# Side-chain swaps in a minibinder against a JAB1/MPN/MOV34 protein

The target was a bacterial JAB1/MPN/MOV34 metalloenzyme domain-containing protein.

Target sequence: MSIAISRLIEAQFLAHAKTCYPHECCGFIAGTQADTTLSKASYYLPCHNTLVEKTRRFLIDPLQYQSAEDRADEEGLAIISIVHSHPDHSHDPSEFDRTHAWPGLSYIIISILEGQVNSYRSWQLREDHSQFDAEDILMEDGG

Starting binder sequence: DEEKKEKKAFFFFYFFREVMRLIKSIKNKKVRKALKEILKKYTPKFIEAFKRYEKEGEFTDEMKELFKEMIKEMIEVLKKN

This is the structural model for those sequences.
Amino acid sequence: MSIAISRLIEAQFLAHAKTCYPHECCGFIAGTQADTTLSKASYYLPCHNTLVEKTRRFLIDPLQYQSAEDRADEEGLAIISIVHSHPDHSHDPSEFDRTHAWPGLSYIIISILEGQVNSYRSWQLREDHSQFDAEDILMEDGG
Amino acid sequence: DEEKKEKKAFFFFYFFREVMRLIKSIKNKKVRKALKEILKKYTPKFIEAFKRYEKEGEFTDEMKELFKEMIKEMIEVLKKN
């Protein structure tokens, strides 16, 4: 399982995560599914974390997802990844992330420690919701 | 109580996700768009009903009626196409 991401998209979601610190960031990546093992990112769309208990719990806002999905669909794309950050925690998915994630999407989790990017990783939730599997990120040259 | 709230919140967002997955699987673009518009119409109503549930702690008949009305509208679209 792999997701191909440009340097521009990477820079956008990392900068977004830094700007939102000490709060969680969230965003969507629109792109294409090249096959069952590879997806390709086209652009990053920042969103707002939507639930009252935002500090340690990320839930996808249905309205923002619907808007992003409509835009992507009109462009011949789909939402392929959800991006969010863990301020002062690791890039590992939490139990809350596992129980509230949508299978079939990549989840990029960005660790921000003391306002700086520590690390990030991409994950996919299994269809039965049992666990996240690490997903390779393929960096595309900018030019 | 917190456990019950989390289970019901999970049910709502999981149900929303499954509806979106079904709509996205529809090949006819006109039908897919019509169903998306119906879901988009009801989503704010579900969110408001869920906020009242979260405050009061009970899954309301309002949520059930909203699901029934939404499904009824979606069936009408499928019948016409």

Binding was never measured; all structures and outcomes described here were computational predictions.

## 1. Positions 36 and 40

Swapping the binder's K to E at position 36 and K to L at position 40 made predicted affinity fall far below that of the starting design, which remained the reference. K36 had formed salt bridges with target E69 and D73, and K40 with target D70. No reliable complex emerged, plausibly because this acidic helix lost its partners and faced another negative charge.

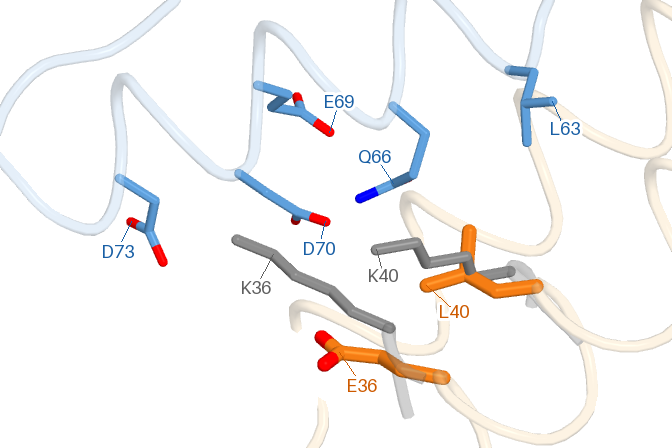
The swaps at binder positions 36 and 40, old side chains gray and new ones orange, with target E69, D70 and D73 in blue. These views use one predicted model apiece and draw its polar contacts as dashes; some don't hold up in repeat predictions, and the text doesn't count them.

## 2. Positions 6 and 24

With E to S at position 6 and K to R at position 24, the binder scored level with the reference, which was retained. Position 6 exchanged a salt bridge to target R57 for a backbone hydrogen bond with target H100. Position 24 went from packing against target E69 to a salt bridge, so gains and losses may have balanced.

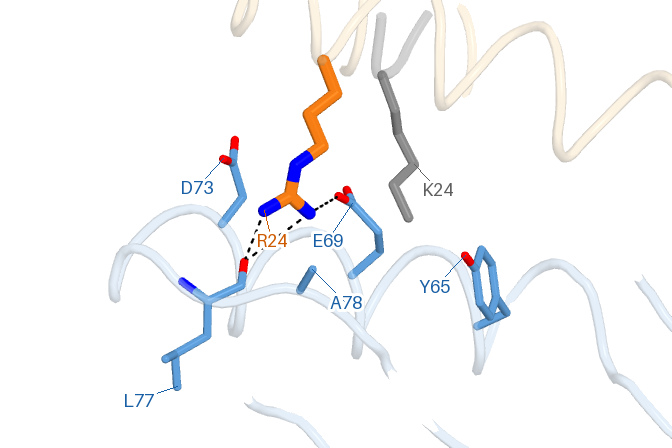
K to R at binder position 24, with target E69, D73 and L77.

## 3. Positions 10 and 20

F to H at position 10 and M to L at position 20 left predicted affinity about the same and were set aside. Histidine preserved the packing against target T99 and H100 and added a hydrogen bond to the T99 backbone. Leucine still reached target Y65 but lost E69.

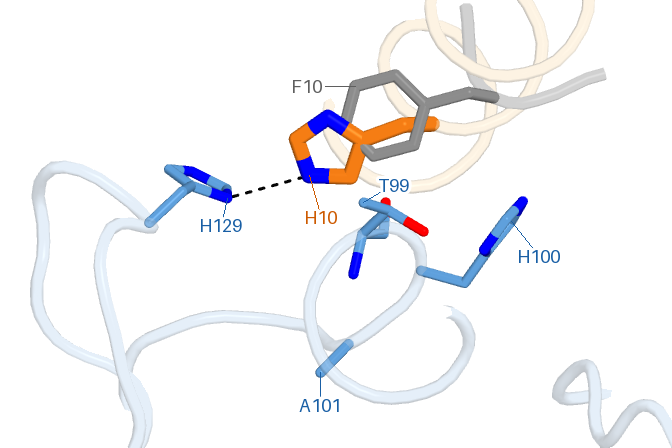
F to H at binder position 10, with target T99 and H100.

## 4. Positions 17, 44 and 55

This step combined R to L at position 17, P to E at position 44 and K to D at position 55, without appreciably changing predicted binding or replacing the reference. L17 stayed against target W102, trading P103 for I60 and Y65. E44 met target L63 as proline had, and position 55 stayed outside the interface.

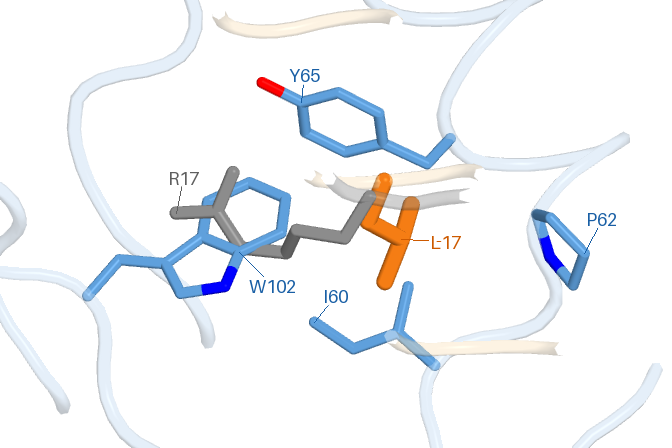
R to L at position 17 near target Y65 and W102, the old binder overlaid on the new pose.

## 5. Positions 24, 43 and 47

K to Y at position 24, T to R at position 43 and I to F at position 47 were predicted to impair binding severely. T43 had hydrogen-bonded to target Q66 and, like I47, rested on target L63, while K24 had touched target E69. Larger residues may have crowded this surface, but the complex was too uncertain to tell.

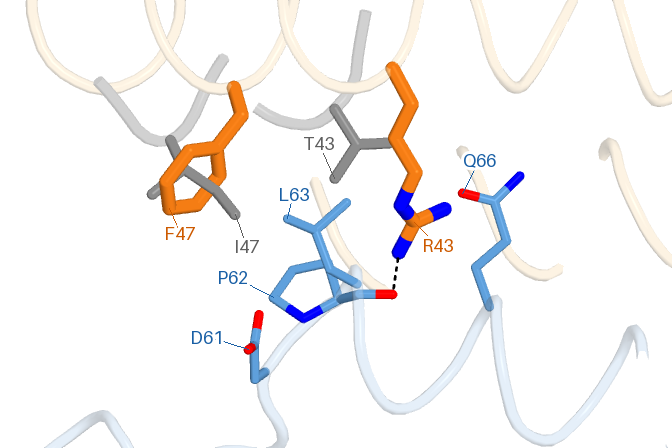
The swaps at binder positions 43 and 47, with target P62, L63 and Q66.

## 6. Positions 36 and 44

After K to P at position 36 and P to K at position 44, predicted affinity fell steeply, leaving no dependable pose. Proline could not replace K36's salt bridges to target E69 and D73 and may have distorted the binder's second helix. Lysine near target L63 could also have contributed.

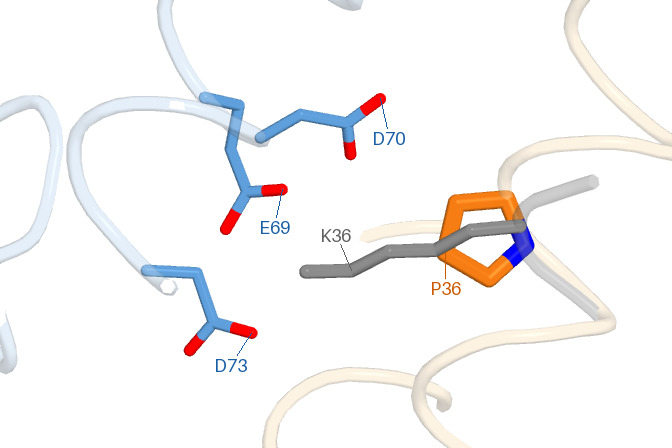
K to P at binder position 36, overlaid on the earlier pose beside target E69 and D73.

## 7. Positions 16, 36 and 40

A variant with F to L at position 16, K to W at position 36 and K to P at position 40 scored far below the reference and could not be placed reliably. It lacked the ring that had covered target P62 and Q66, as well as both lysines facing the acidic helix. Losing K36 again looked costly, though it was never changed alone.

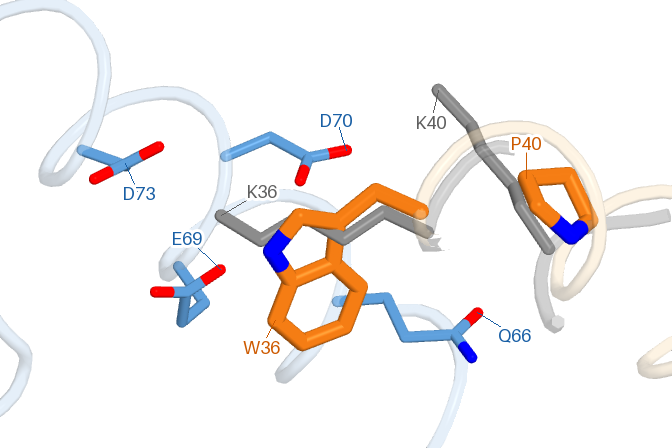
The swaps at binder positions 36 and 40, overlaid on the earlier pose beside target E69, D70 and D73.

## 8. Positions 13 and 14

F to L at position 13 and Y to F at position 14 made little difference to predicted affinity and were not kept. Leucine lost target L51 but retained L59 and P62, apparently enough hydrophobic packing in this pose. Position 14 gave up only a glancing contact with target H129.

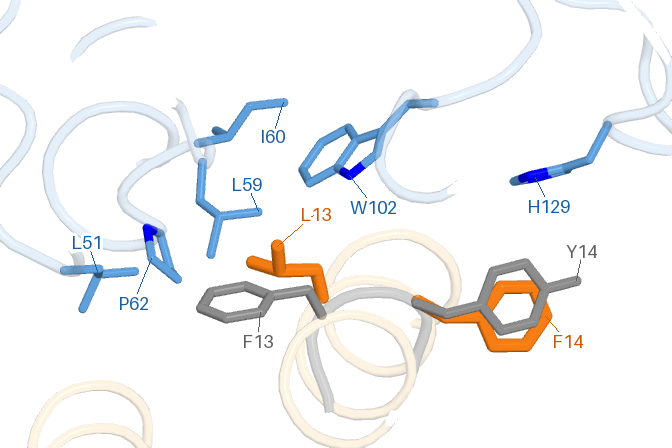
The swaps at binder positions 13 and 14, with target L51, L59, P62 and H129.

## 9. Positions 14, 16 and 39

Y to K at position 14, F to T at position 16 and L to A at position 39 scored on a par with the reference, still the starting design. The binder shifted, bringing K14 onto target W102, T16 onto Y65 and Q66, and A39 into a backbone hydrogen bond with Q66. Binder F13 lost its packing against target L51, L59 and P62, perhaps offsetting the gains.

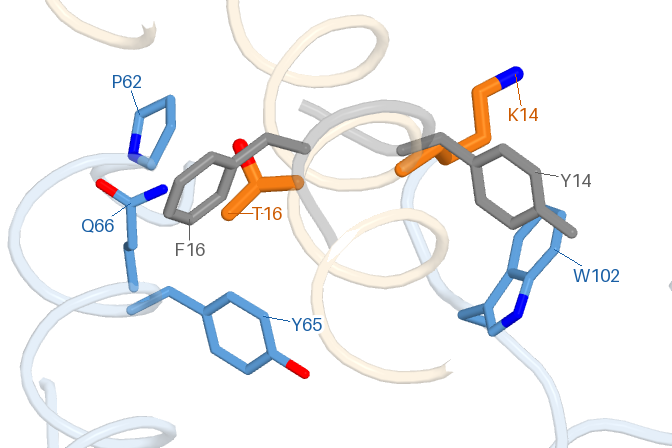
The swaps at positions 14 and 16 near target Y65, Q66 and W102, the old binder overlaid on the new pose.

## 10. Positions 6, 44 and 53

With E to M at position 6, P to E at position 44 and Y to I at position 53, predicted affinity rose, and this variant became the reference. Methionine replaced the salt bridge to target R57 with packing against R57 and F96. Position 44 stayed on target L63, and position 53 made no lasting contact. The pose shifted, bringing binder F10 and F13 against target W102. Better burial of aromatic surface may explain the gain, but no swap was isolated.

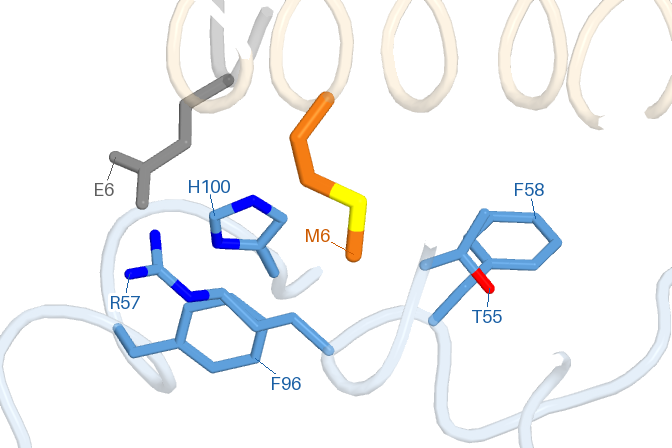
E to M at binder position 6, with target R57 and F96.

## 11. Positions 20, 39 and 51

M to T at position 20, L to Q at position 39 and K to D at position 51 sharply lowered predicted affinity and gave no credible complex. M20 had lain across target Q66, E69 and D70, with L39 also against Q66; K51 had no stable partner on the target. Polar replacements probably packed less well or unsettled the binder's helices.

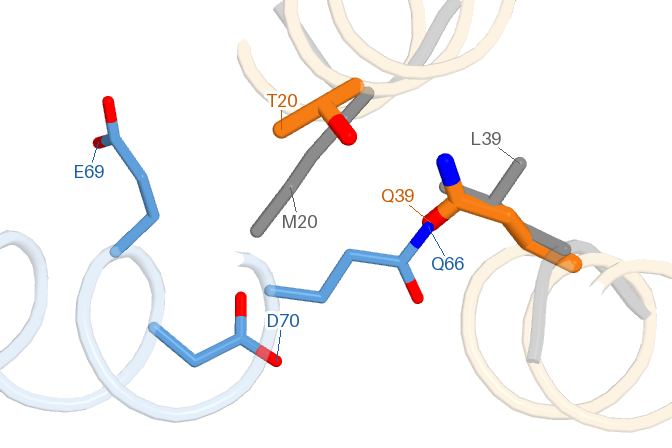
The swaps at binder positions 20 and 39, overlaid on the earlier pose beside target Q66, E69 and D70.

## 12. Positions 3 and 17

E to I at position 3 and R to L at position 17 were predicted to impair binding. Position 3 lost its salt bridge to target R57. L17 still packed against target Y65 and W102 but lacked arginine's hydrogen bond to Y65, a bond not yet present when leucine was tolerated in step 4. Either loss could have mattered.

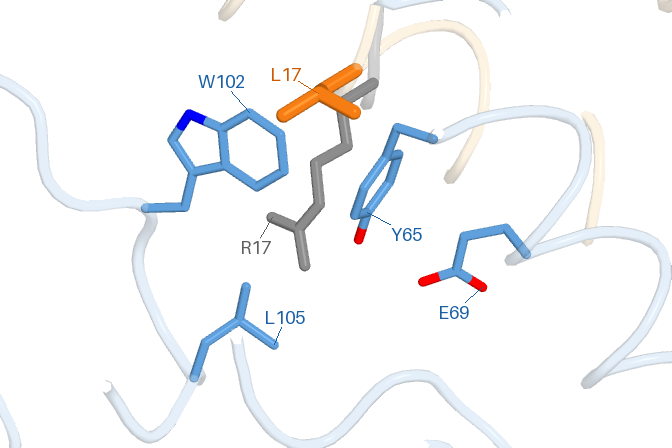
R to L at binder position 17, with target Y65 and W102.

## 13. Positions 7 and 9

K to Q at position 7 and A to F at position 9 scored above the reference and were carried forward. Neither old residue had steadily engaged the target. Q7 merely grazed target H100, whereas F9 lay against target L51, L59 and P62, and binder F50 also reached L59. Fuller coverage of this hydrophobic patch plausibly explained the pair's advantage.

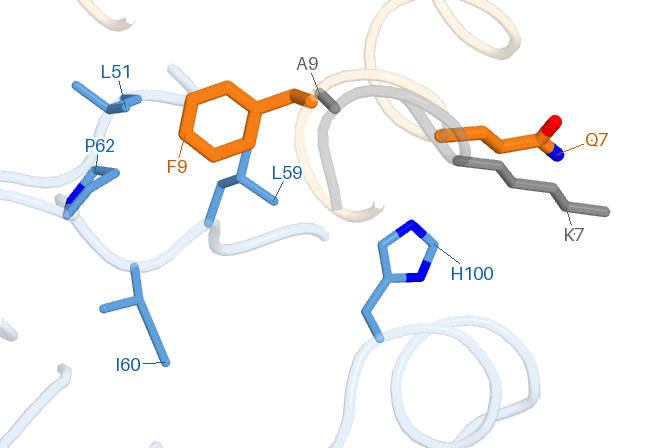
The swaps at binder positions 7 and 9, with target L51, L59, P62 and H100.

## 14. Positions 3 and 6

Following E to V at position 3 and M to R at position 6, predicted affinity fell. The salt bridge from E3 to target R57 disappeared, and R6 touched target T55 instead of R57 and F96. Removing an acid while adding a positive charge near R57 was probably unfavorable, as was uncovering F96.

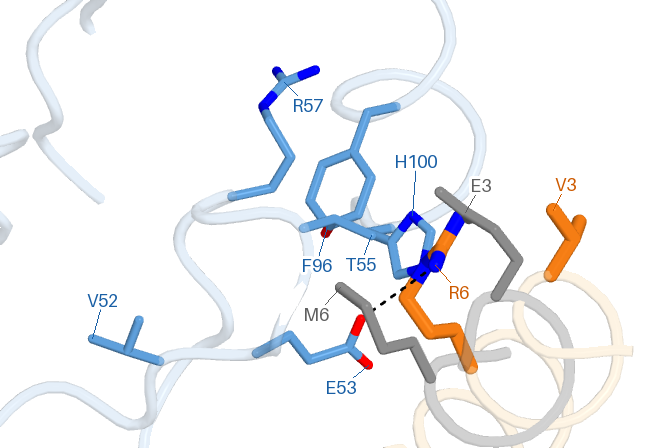
The swaps at binder positions 3 and 6, with target T55, R57 and F96.

## 15. Positions 13 and 39

F to Y at position 13 and L to F at position 39 put the design far below the reference. F13 had nestled among target I60, P62, Y65 and W102; tyrosine hydrogen-bonded to W102 and the I60 backbone in a shifted pose. F39 only brushed target Q66, where leucine had packed, and binder E3, M6 and F9 lost target R57, F96 and P62, respectively. The new bonds apparently could not compensate.

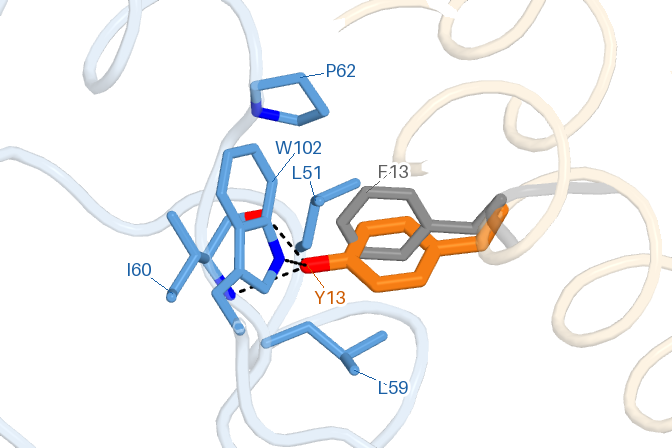
F to Y at position 13 near target I60 and W102, the old binder overlaid on the new pose.

## 16. Positions 40 and 47

K to Y at position 40 and I to M at position 47 reduced predicted affinity. Lysine had by then only skimmed the target, whereas tyrosine packed against target Q66 and hydrogen-bonded to D70. Methionine kept target P62 and L63 and added D61. These contacts did not explain the decline.

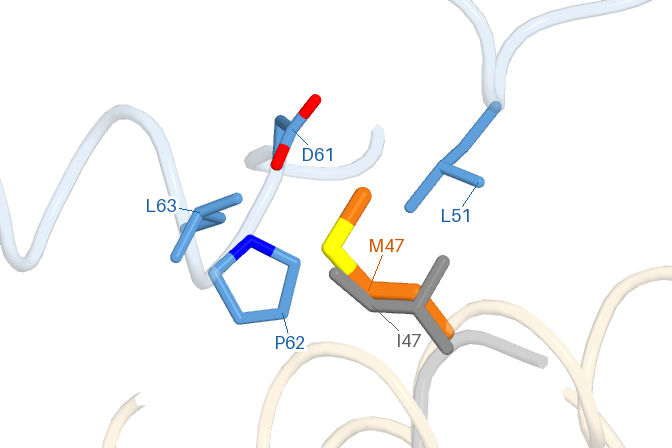
I to M at binder position 47, with target D61, P62 and L63.

## 17. Positions 13 and 39

F to V at position 13 and L to E at position 39 were predicted to impair binding greatly, and no trustworthy pose remained. Valine was probably too short to fill the space between target I60 and W102, and glutamate put a charge where leucine had met target Q66, near the acidic residues. The two effects could not be separated.

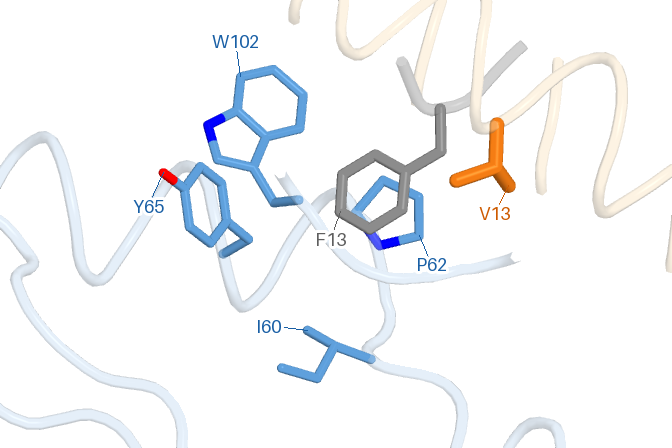
F to V at binder position 13, with target I60, P62, Y65 and W102.

## 18. Positions 1 and 2

D to S at position 1 and E to M at position 2 were predicted to improve binding and were kept. Neither position held a stable target contact before or after. Binder F50 gained packing against target L51, but the contacts offered no direct link to the swaps.

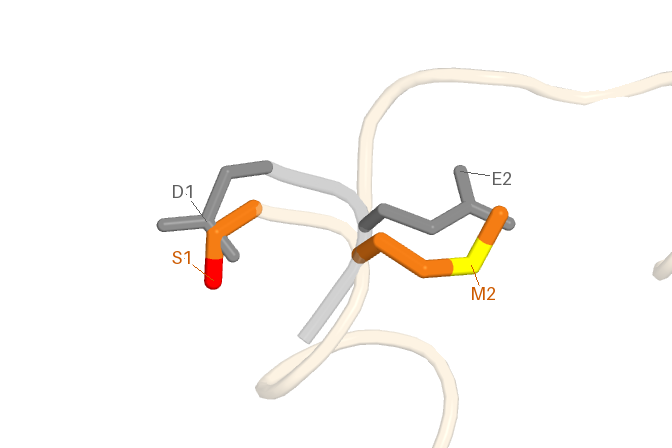
D to S at binder position 1 and E to M at position 2, with no target residue close enough to draw.

## The final design and the target's preferences

The design from step 18 was the best overall and scored far above the start, carrying the swaps of steps 10, 13 and 18.

Final binder sequence: SMEKKMQKFFFFFYFFREVMRLIKSIKNKKVRKALKEILKKYTEKFIEAFKRIEKEGEFTDEMKELFKEMIKEMIEVLKKN

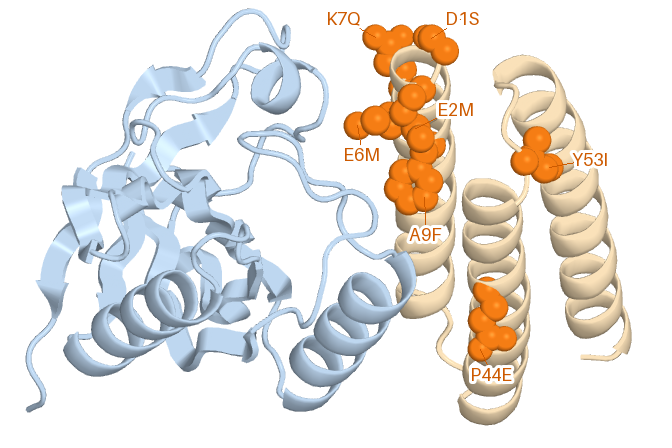
The final complex, with the target pale blue, the binder pale orange and side chains that differ from the start as orange spheres.

The predictions favored a hydrophobic face on the binder's first helix: M6 against target V52, L59 and F96, F9 against L51, L59 and P62, F10 against H100 to W102, and F13 among I60, P62, Y65 and W102. Binder R17 added a hydrogen bond to target Y65, with M20 packed alongside. On the second helix, they favored a nonpolar residue at position 39 and a compact hydrogen-bonding T43, both facing target Q66, while binder F46, I47 and F50 extended the coverage over target P62, L63 and the L51 patch. Positive K24 and K36 complemented target E69 and D70.

The predictions disfavored variants that removed K36 or E3, put arginine at position 6, placed tyrosine or valine at position 13, made position 39 polar or aromatic, or enlarged positions 43 and 47. Because every step combined swaps, these preferences remain inferences about individual positions.